The binder covered a largely hydrophobic surface, formed by helices and strands, on a DUF2294 domain-containing protein from Bacillales. It was a minibinder of 73 residues, and its first helix made most of the initial contacts. All structures and effects on binding described here were computed, and none was measured.

Target sequence: MKENNLVNQLIFKVGLTEQQISLIDNKIIIIAKHKRIPVLEIIESSSDNLAEIIDRLLIDKYKEMLLRNLEEKLHFKVQLILKDYDSMREISGTIIMLDKKIESYLAG

Starting binder, the initial template: SDEAEVGILVIAILTAIATRAARRAKSKSEKRRVLRRGIRILRRIAEDTDDEEVRRLARFYARVLERQLERVD

A model of the two together, with the target as the first chain:
Amino acid sequence: MKENNLVNQLIFKVGLTEQQISLIDNKIIIIAKHKRIPVLEIIESSSDNLAEIIDRLLIDKYKEMLLRNLEEKLHFKVQLILKDYDSMREISGTIIMLDKKIESYLAG
Amino acid sequence: SDEAEVGILVIAILTAIATRAARRAKSKSEKRRVLRRGIRILRRIAEDTDDEEVRRLARFYARVLERQLERVD
């Protein structure tokens, strides 16, 4: 894990994916570059609409798992998770909004 | 798997939060408390998980926070 010149930004490697995690007040912002699930490439060659629908469903499922883990493992109170994926650039962005400042959860 | 990937992200989030909170703490006592709490949570994640990669990374980042704790003095 390393910190760059942009205050409050940490770079964290998760498997083959580098995660850039920024902490701003009550928000956790995560930027990651990763490939699309390979089966969706096959589906897209047959039906553009189906691949797009599955992309959205996968995002929703991921947000549900992330919310559950944050609440159950860290006992964070999550107000909102926003997530999107740009398949052409292979970049995802996630915003996690908590009910209070991030430092408050460990000061406690 | 998707669950393991999320677990790893949660470890990263907690480590980042503990590191930042320790740097912003106004006293050595607060720094130690924050780091100890982060370490305790990471160790519990390592104990509770069925996933070998999640366990390994939770333990690894617990040691990263331990090294930070040692430097508070």
């Amino acid at each position: 894990m390393k910190e760059n010149n942009l205050v409050n930004q940490l770079i964290f490697k998760v498997g083959l994916t580098e995660q850039q995690i920024s902490l701003i007040d009550n928000k956790i912002i995560i930027i990651a570059k990763h490939k699309r699930i390979p089966v969706l490439e096959i589906i897209e060659s047959s039906s553009d609409n189906l691949a797009e629908i599955i992309d959205r469903l996968l995002i929703d499922k991921y947000k549900e798992m992330l919310l559950r883990n944050l609440e159950e493992k860290l006992h964070f109170k999550v107000q909102l998770i926003l997530k999107d994926y740009d398949s052409m650039r292979e970049i995802s962005g996630t915003i996690i909004m908590l009910d209070k400042k991030i430092e408050s959860y460990l000061a406690g | 798997s998707d669950e393991a990937e999320v677990g790893i992200l949660v470890i990263a989030i907690l480590t980042a939060i503990a590191t930042r909170a320790a740097r912003r703490a106004k006293s050595k006592s607060e720094k130690r408390r924050v780091l100890r709490r982060g370490i305790r949570i990471l160790r519990r994640i390592a104990e509770d998980t069925d996933d070998e990669e999640v366990r390994r990374l939770a333990r690894f980042y617990a040691r990263v926070l331990e090294r930070q704790l040692e430097r508070v003095d």

The Ile17Val/Arg24Lys form of the binder was predicted to grip the target more tightly, and it became the template. Val17 kept isoleucine's contacts with target Leu23, Phe76, Ile102 and Leu106, while Lys24 lay against target Glu103 without arginine's salt bridge. Binder Ile13 also reached target Leu70, so the smaller valine may have let the helix settle better, though neither substitution was tested alone.

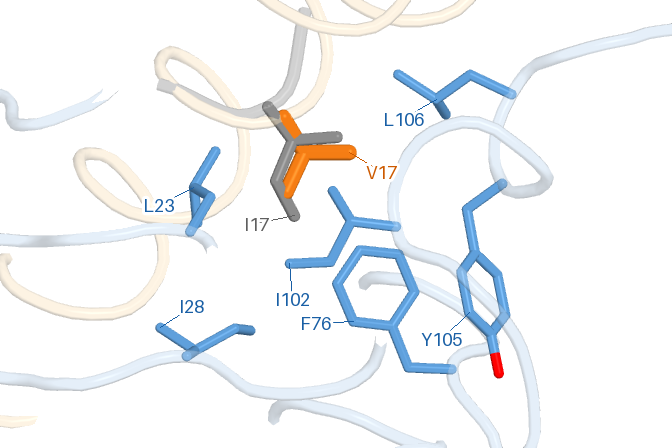
Ile17Val beside target Leu23, Phe76, Ile102 and Leu106, with the old side chain gray, the new one orange and target residues blue. Here and below, any dashes link polar atoms that lie close in one sampled model; a bond that most other predictions lack is treated as absent in the text.

Following Arg37Leu/Leu57Phe, modelled binding was much weaker. Leu37, in the second helix, still met target Leu106 as arginine had, and Phe57, in the third, only grazed target Phe12, Lys13 and Val14. These contacts left the drop unexplained.

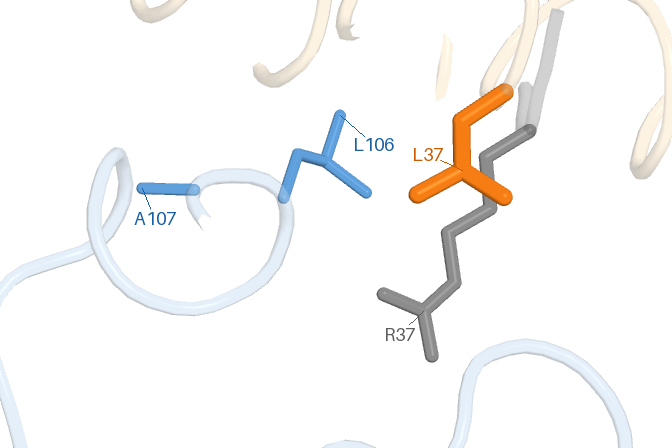
Arg37Leu near target Leu106 and Ala107.

With Val6Phe/Val34Trp/Glu53Ile, the binder's expected affinity fell far below the template's, and it could not be placed reliably. Val6 had nestled among target Tyr62, Met65, Leu66 and Asn69, and Val34 against target Leu106, whereas Glu53 had no consistent partner. Aromatic rings may have crowded the two valine sites.

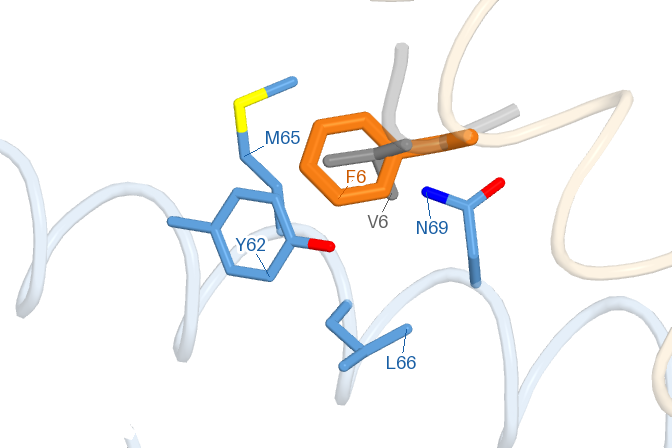
Val6Phe with target Tyr62, Met65, Leu66 and Asn69.

In the Leu9Glu/Ile13Gln/Arg20Leu variant, the predicted association was far weaker, again without a dependable pose. Leu9 had covered target Ile30 and Leu66, and Ile13 target Ile28 and Leu70, so polar replacements there would probably be costly to bury. Leucine also could not reproduce Arg20's salt bridge to target Glu103 or its hydrogen bond to the backbone of target Leu23.

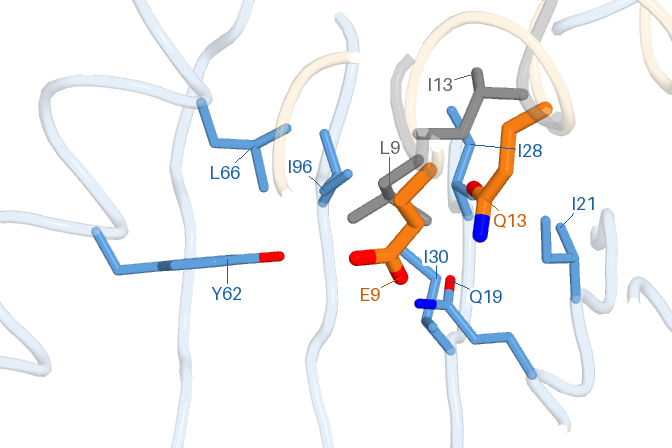
Leu9Glu and Ile13Gln overlaid on the template's pose, near target Ile28, Ile30 and Leu66.

The Val6Ala/Val34Ser form held the target much less tightly in the model. Of valine's partners on the target, Ala6 retained only Met65. Ser34 traded packing on target Leu106 for hydrogen bonds to the backbone of Leu106 and Gly108, which apparently did not repay the lost hydrophobic contact.

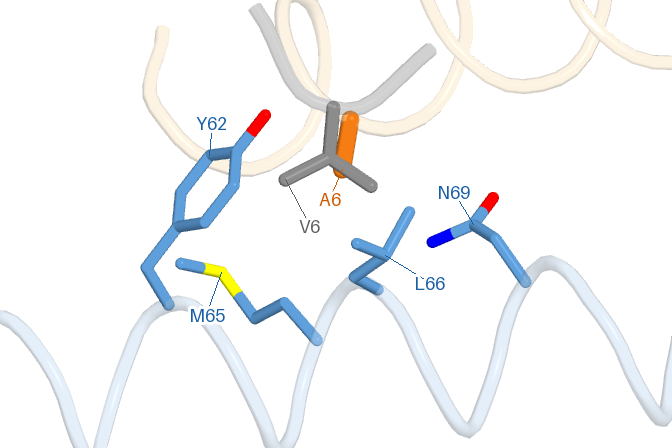
Val6Ala with target Tyr62, Met65, Leu66 and Asn69.

After Ile13Glu/Leu14Gly/Arg33Lys, predicted binding fell sharply and no convincing pose emerged. Glu13 brought a charge to a hydrophobic site, and Gly14 removed the side chain covering target Leu74 and Leu106 while probably loosening the helix. Arg33, which had merely brushed target Gly108, seemed a less likely cause.

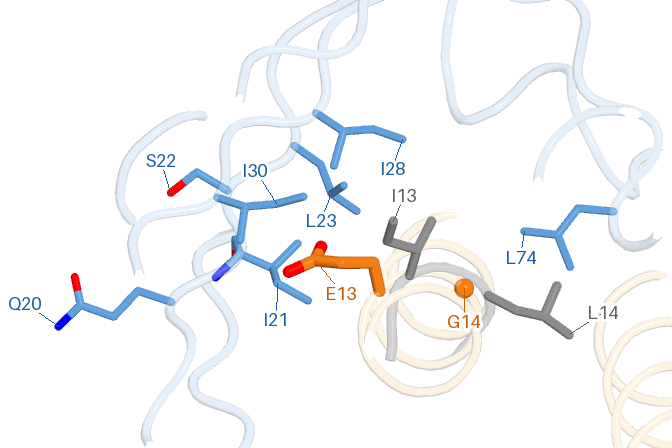
Ile13Glu and Leu14Gly overlaid on the template's pose, near target Ile28, Ile30 and Leu74.

With Asp2Val/Arg20Glu/Ala21Tyr, the design ranked below the template in expected affinity. Val2 added target Tyr62 to its contact with Met65, and Tyr21 added target Ile102 to Glu103. Glu20, however, exchanged the Glu103 salt bridge and Leu23 backbone bond for a hydrogen bond to target Asn8. An acid so near target Glu103 may have been repelled.

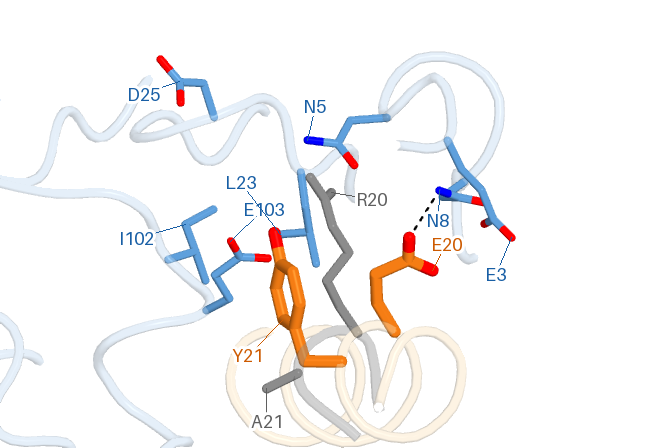
Arg20Glu and Ala21Tyr near target Asn8, Leu23, Ile102 and Glu103.

In the Glu3Leu/Glu5Gln/Arg37Ala variant, the computed interaction was much weaker. Leu3 gave up a salt bridge to target Arg68 and scarcely reached Met65, while Ala37 lost most of arginine's packing on target Leu106. Either loss could have mattered; position 5 had no lasting contact before or after.

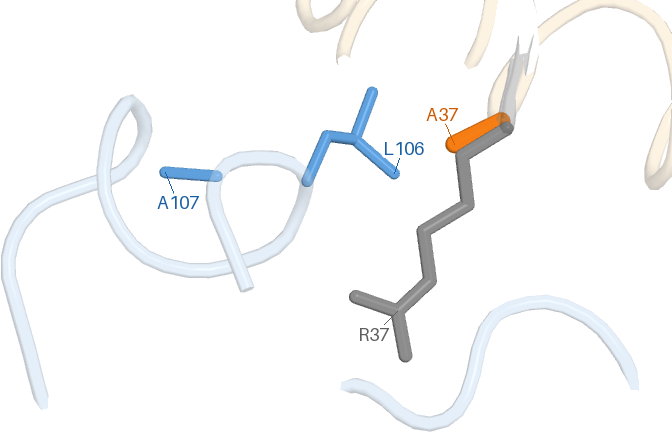
Arg37Ala near target Leu106 and Ala107.

The Glu3Tyr/Ile8Met/Leu14Tyr form was predicted to grip far less tightly. Tyr3 rested on target Met65 in place of the Arg68 salt bridge, and Met8 kept target Val14 but lost Phe12. Tyr14 retained leucine's partners, target Leu74 and Leu106, although its larger, more polar ring may have suited them poorly.

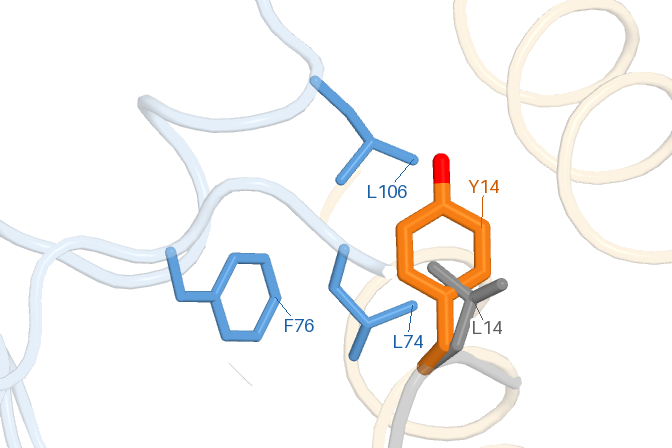
Leu14Tyr with target Leu74, Phe76 and Leu106.

Following Arg20His/Tyr61Met, modelled binding was about as strong as before, and the template stayed. His20 replaced arginine's salt bridge with hydrogen bonds to the target's Glu3 and Glu103 and still lay against Leu23, suggesting that the bridge was dispensable. Met61 left target Phe12 and only skimmed Leu10.

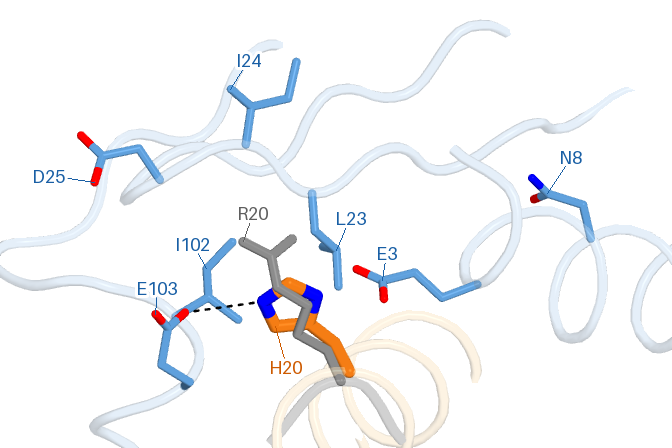
Arg20His near target Glu3, Leu23, Ile102 and Glu103.

With Glu3Tyr/Val17Ile/Tyr61Asn, expected affinity lay far below the template's. Tyr3 again forfeited the salt bridge to target Arg68, and Asn61 lost target Phe12 without finding a stable partner. Restoring Ile17 preserved that position's contacts, but binder Ile13 lost target Leu70, consistent with valine allowing a better fit.

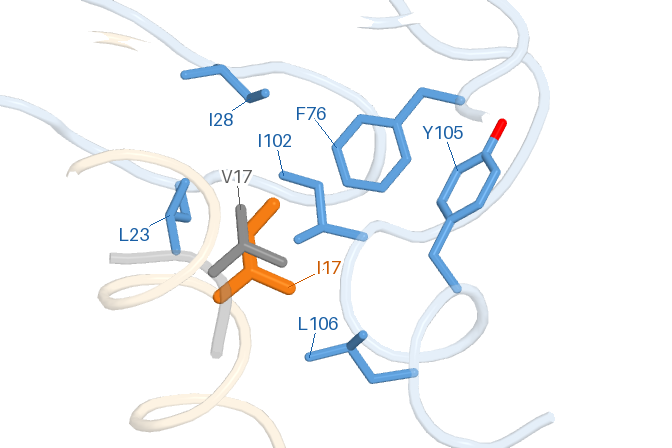
Val17Ile among target Leu23, Phe76, Ile102 and Leu106.

In the Ala12Asn/Ala21Thr/Tyr61Asn variant, the predicted association was stronger, and this design became the template. Binder positions 12 and 61 both left target Phe12, with Asn12 now against target Ile11 and Asn61 against Leu10. Thr21 reached target Ala107 as well as Glu103, binder Lys24 formed a salt bridge with Glu103, and binder Ile45 met target Lys73. The gain may have come from this repacking at the edges; Tyr61Asn had also appeared in the preceding design, so its effect was hard to separate from its neighbours in the set.

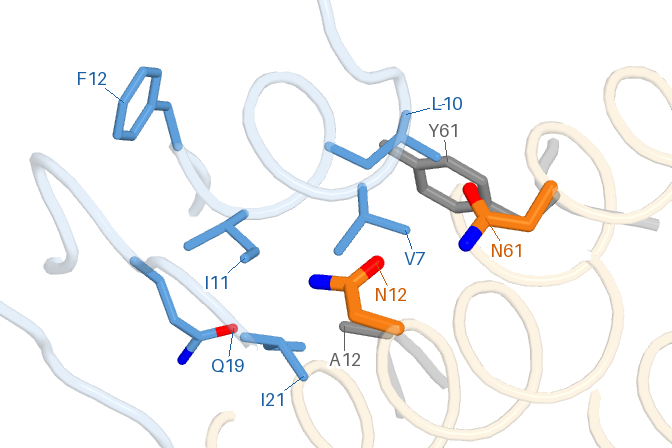
Ala12Asn and Tyr61Asn near target Leu10, Ile11 and Phe12.

The Glu5Asp/Lys24Ala form gripped about as tightly in the model and was not carried forward. Asp5 largely withdrew from target Tyr62, and Ala24 lost the salt bridge to target Glu103. Both contacts therefore seemed to contribute little, unless new packing of binder Thr21 on target Leu106 compensated.

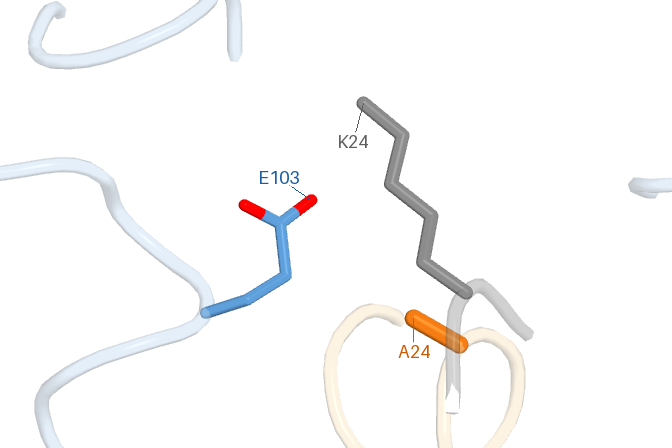
Lys24Ala beside target Glu103.

After Glu3Met/Thr21Asn, predicted binding was essentially unchanged, as was the template. Met3 settled on target Met65, and because Glu3 no longer paired with target Arg68 in this template, there was no salt bridge to lose. Asn21 exchanged contact with target Ala107 for hydrogen bonds to the backbone of Ile102 and Tyr105, apparently an even trade.

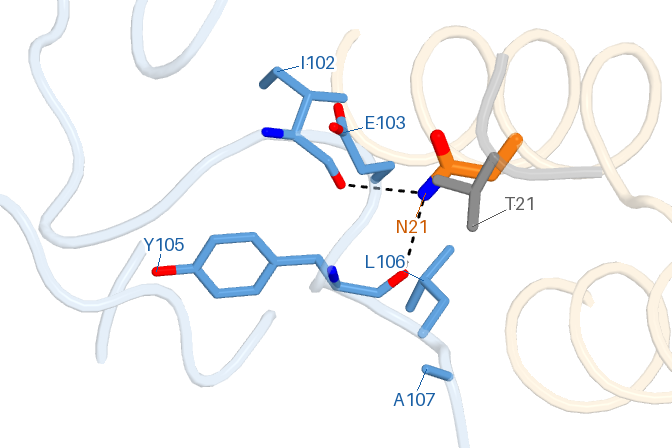
Thr21Asn near target Ile102, Glu103, Tyr105 and Ala107.

With Val6Trp/Ile41Trp, the design ranked far below the template in computed affinity. Trp6 kept valine's partners, and Trp41 pressed on target Leu74, His75 and Leu106, where isoleucine had made only glancing contact. Yet binder Leu9 lost target Leu66 and binder Ile13 lost target Ile28, suggesting that the added bulk levered the first helix out of its seat.

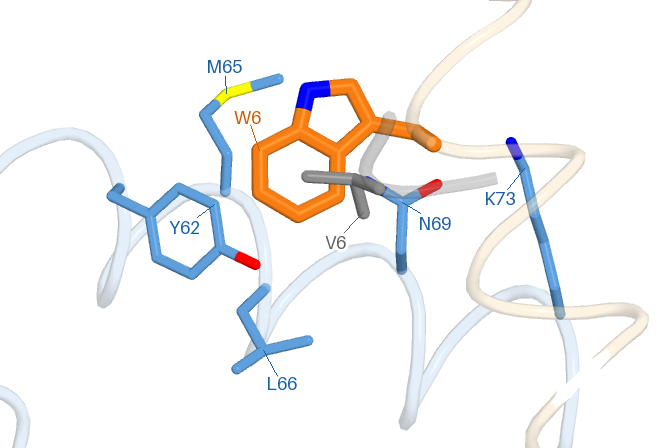
Val6Trp with target Tyr62, Met65, Leu66 and Asn69.

In the Leu9Met/Arg20Tyr/Asn61Gln variant, the modelled interaction was about as strong as in the template, which was retained. Met9 kept target Ile30 and swapped Leu66 for Gln19, while Gln61 moved from target Leu10 to Phe12. Tyr20 lay across target Asn8, Leu23, Ile102 and Glu103, where ring packing may have made up for arginine's lost polar bonds.

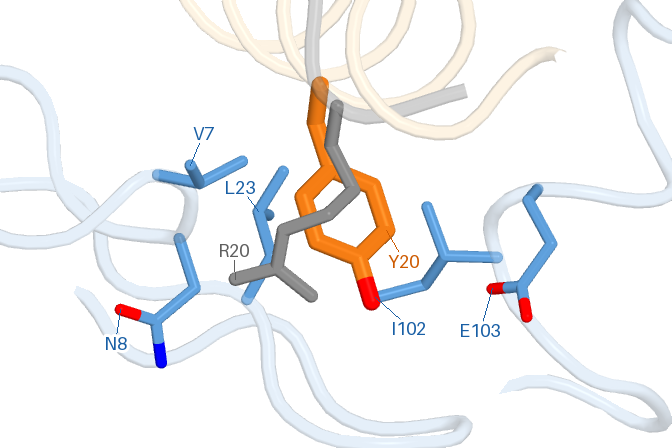
Arg20Tyr near target Asn8, Leu23, Ile102 and Glu103.

The Ile13Tyr/Glu53Gln form was predicted to grip far less tightly and had no reliable pose. Glu53 had hardly reached target Val14, so the likelier cause was tyrosine, probably too large and polar for isoleucine's place against target Ile28 and Leu70.

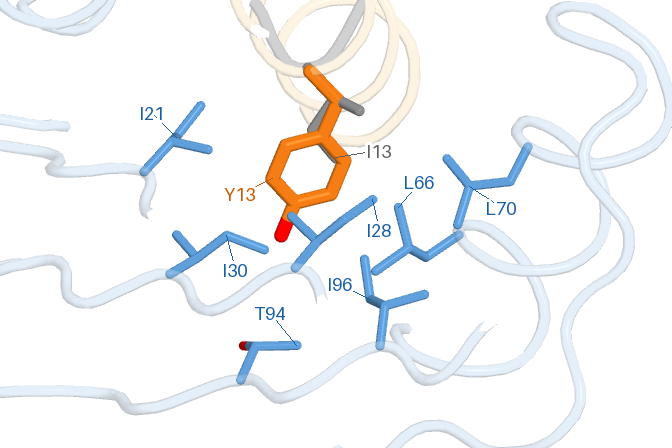
Ile13Tyr overlaid on the template's pose, near target Ile28, Ile30 and Leu70.

The best design overall carried Ala12Asn/Ile17Val/Ala21Thr/Arg24Lys/Tyr61Asn. It had a confidently modelled interface and was predicted to bind far better than the starting binder.

Final sequence: SDEAEVGILVINILTAVATRTARKAKSKSEKRRVLRRGIRILRRIAEDTDDEEVRRLARFNARVLERQLERVD

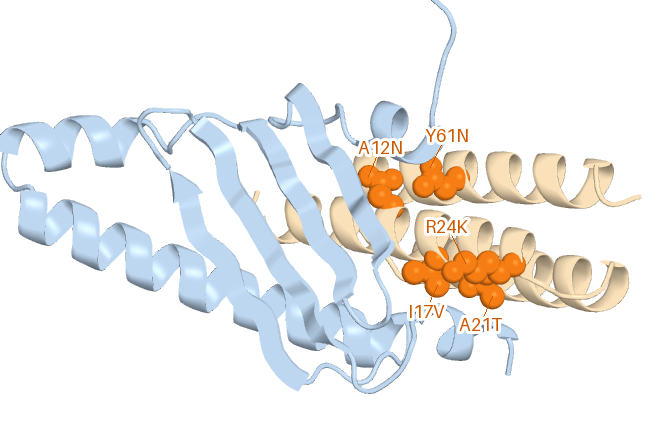
The final complex, with the target pale blue, the binder pale orange and side chains differing from the start as orange spheres.

Although substitutions always came in groups, the predictions favored a row of modest aliphatic side chains along the binder's first helix: valine at 6 against target Tyr62, Met65 and Leu66; leucine or methionine at 9 against Ile30; isoleucine at 13 against Ile28 and Leu70; leucine at 14 against Leu74 and Leu106; and valine at 17 among Leu23, Phe76, Ile102 and Leu106. They also favored keeping binder Val34 and Arg37 over target Leu106.

The rim was more permissive. Binder positions 12, 21 and 61 accepted small polar side chains, position 20 took arginine, histidine or tyrosine beside target Glu103, and position 24 did not appear to need its charge. The predictions argued against an acid at 20, against removing binder Glu3 while it paired with target Arg68, and above all against aromatic bulk at 6, 13 or 14, polar residues at 9 or 13, and trimming away the side chains at 6 or 14.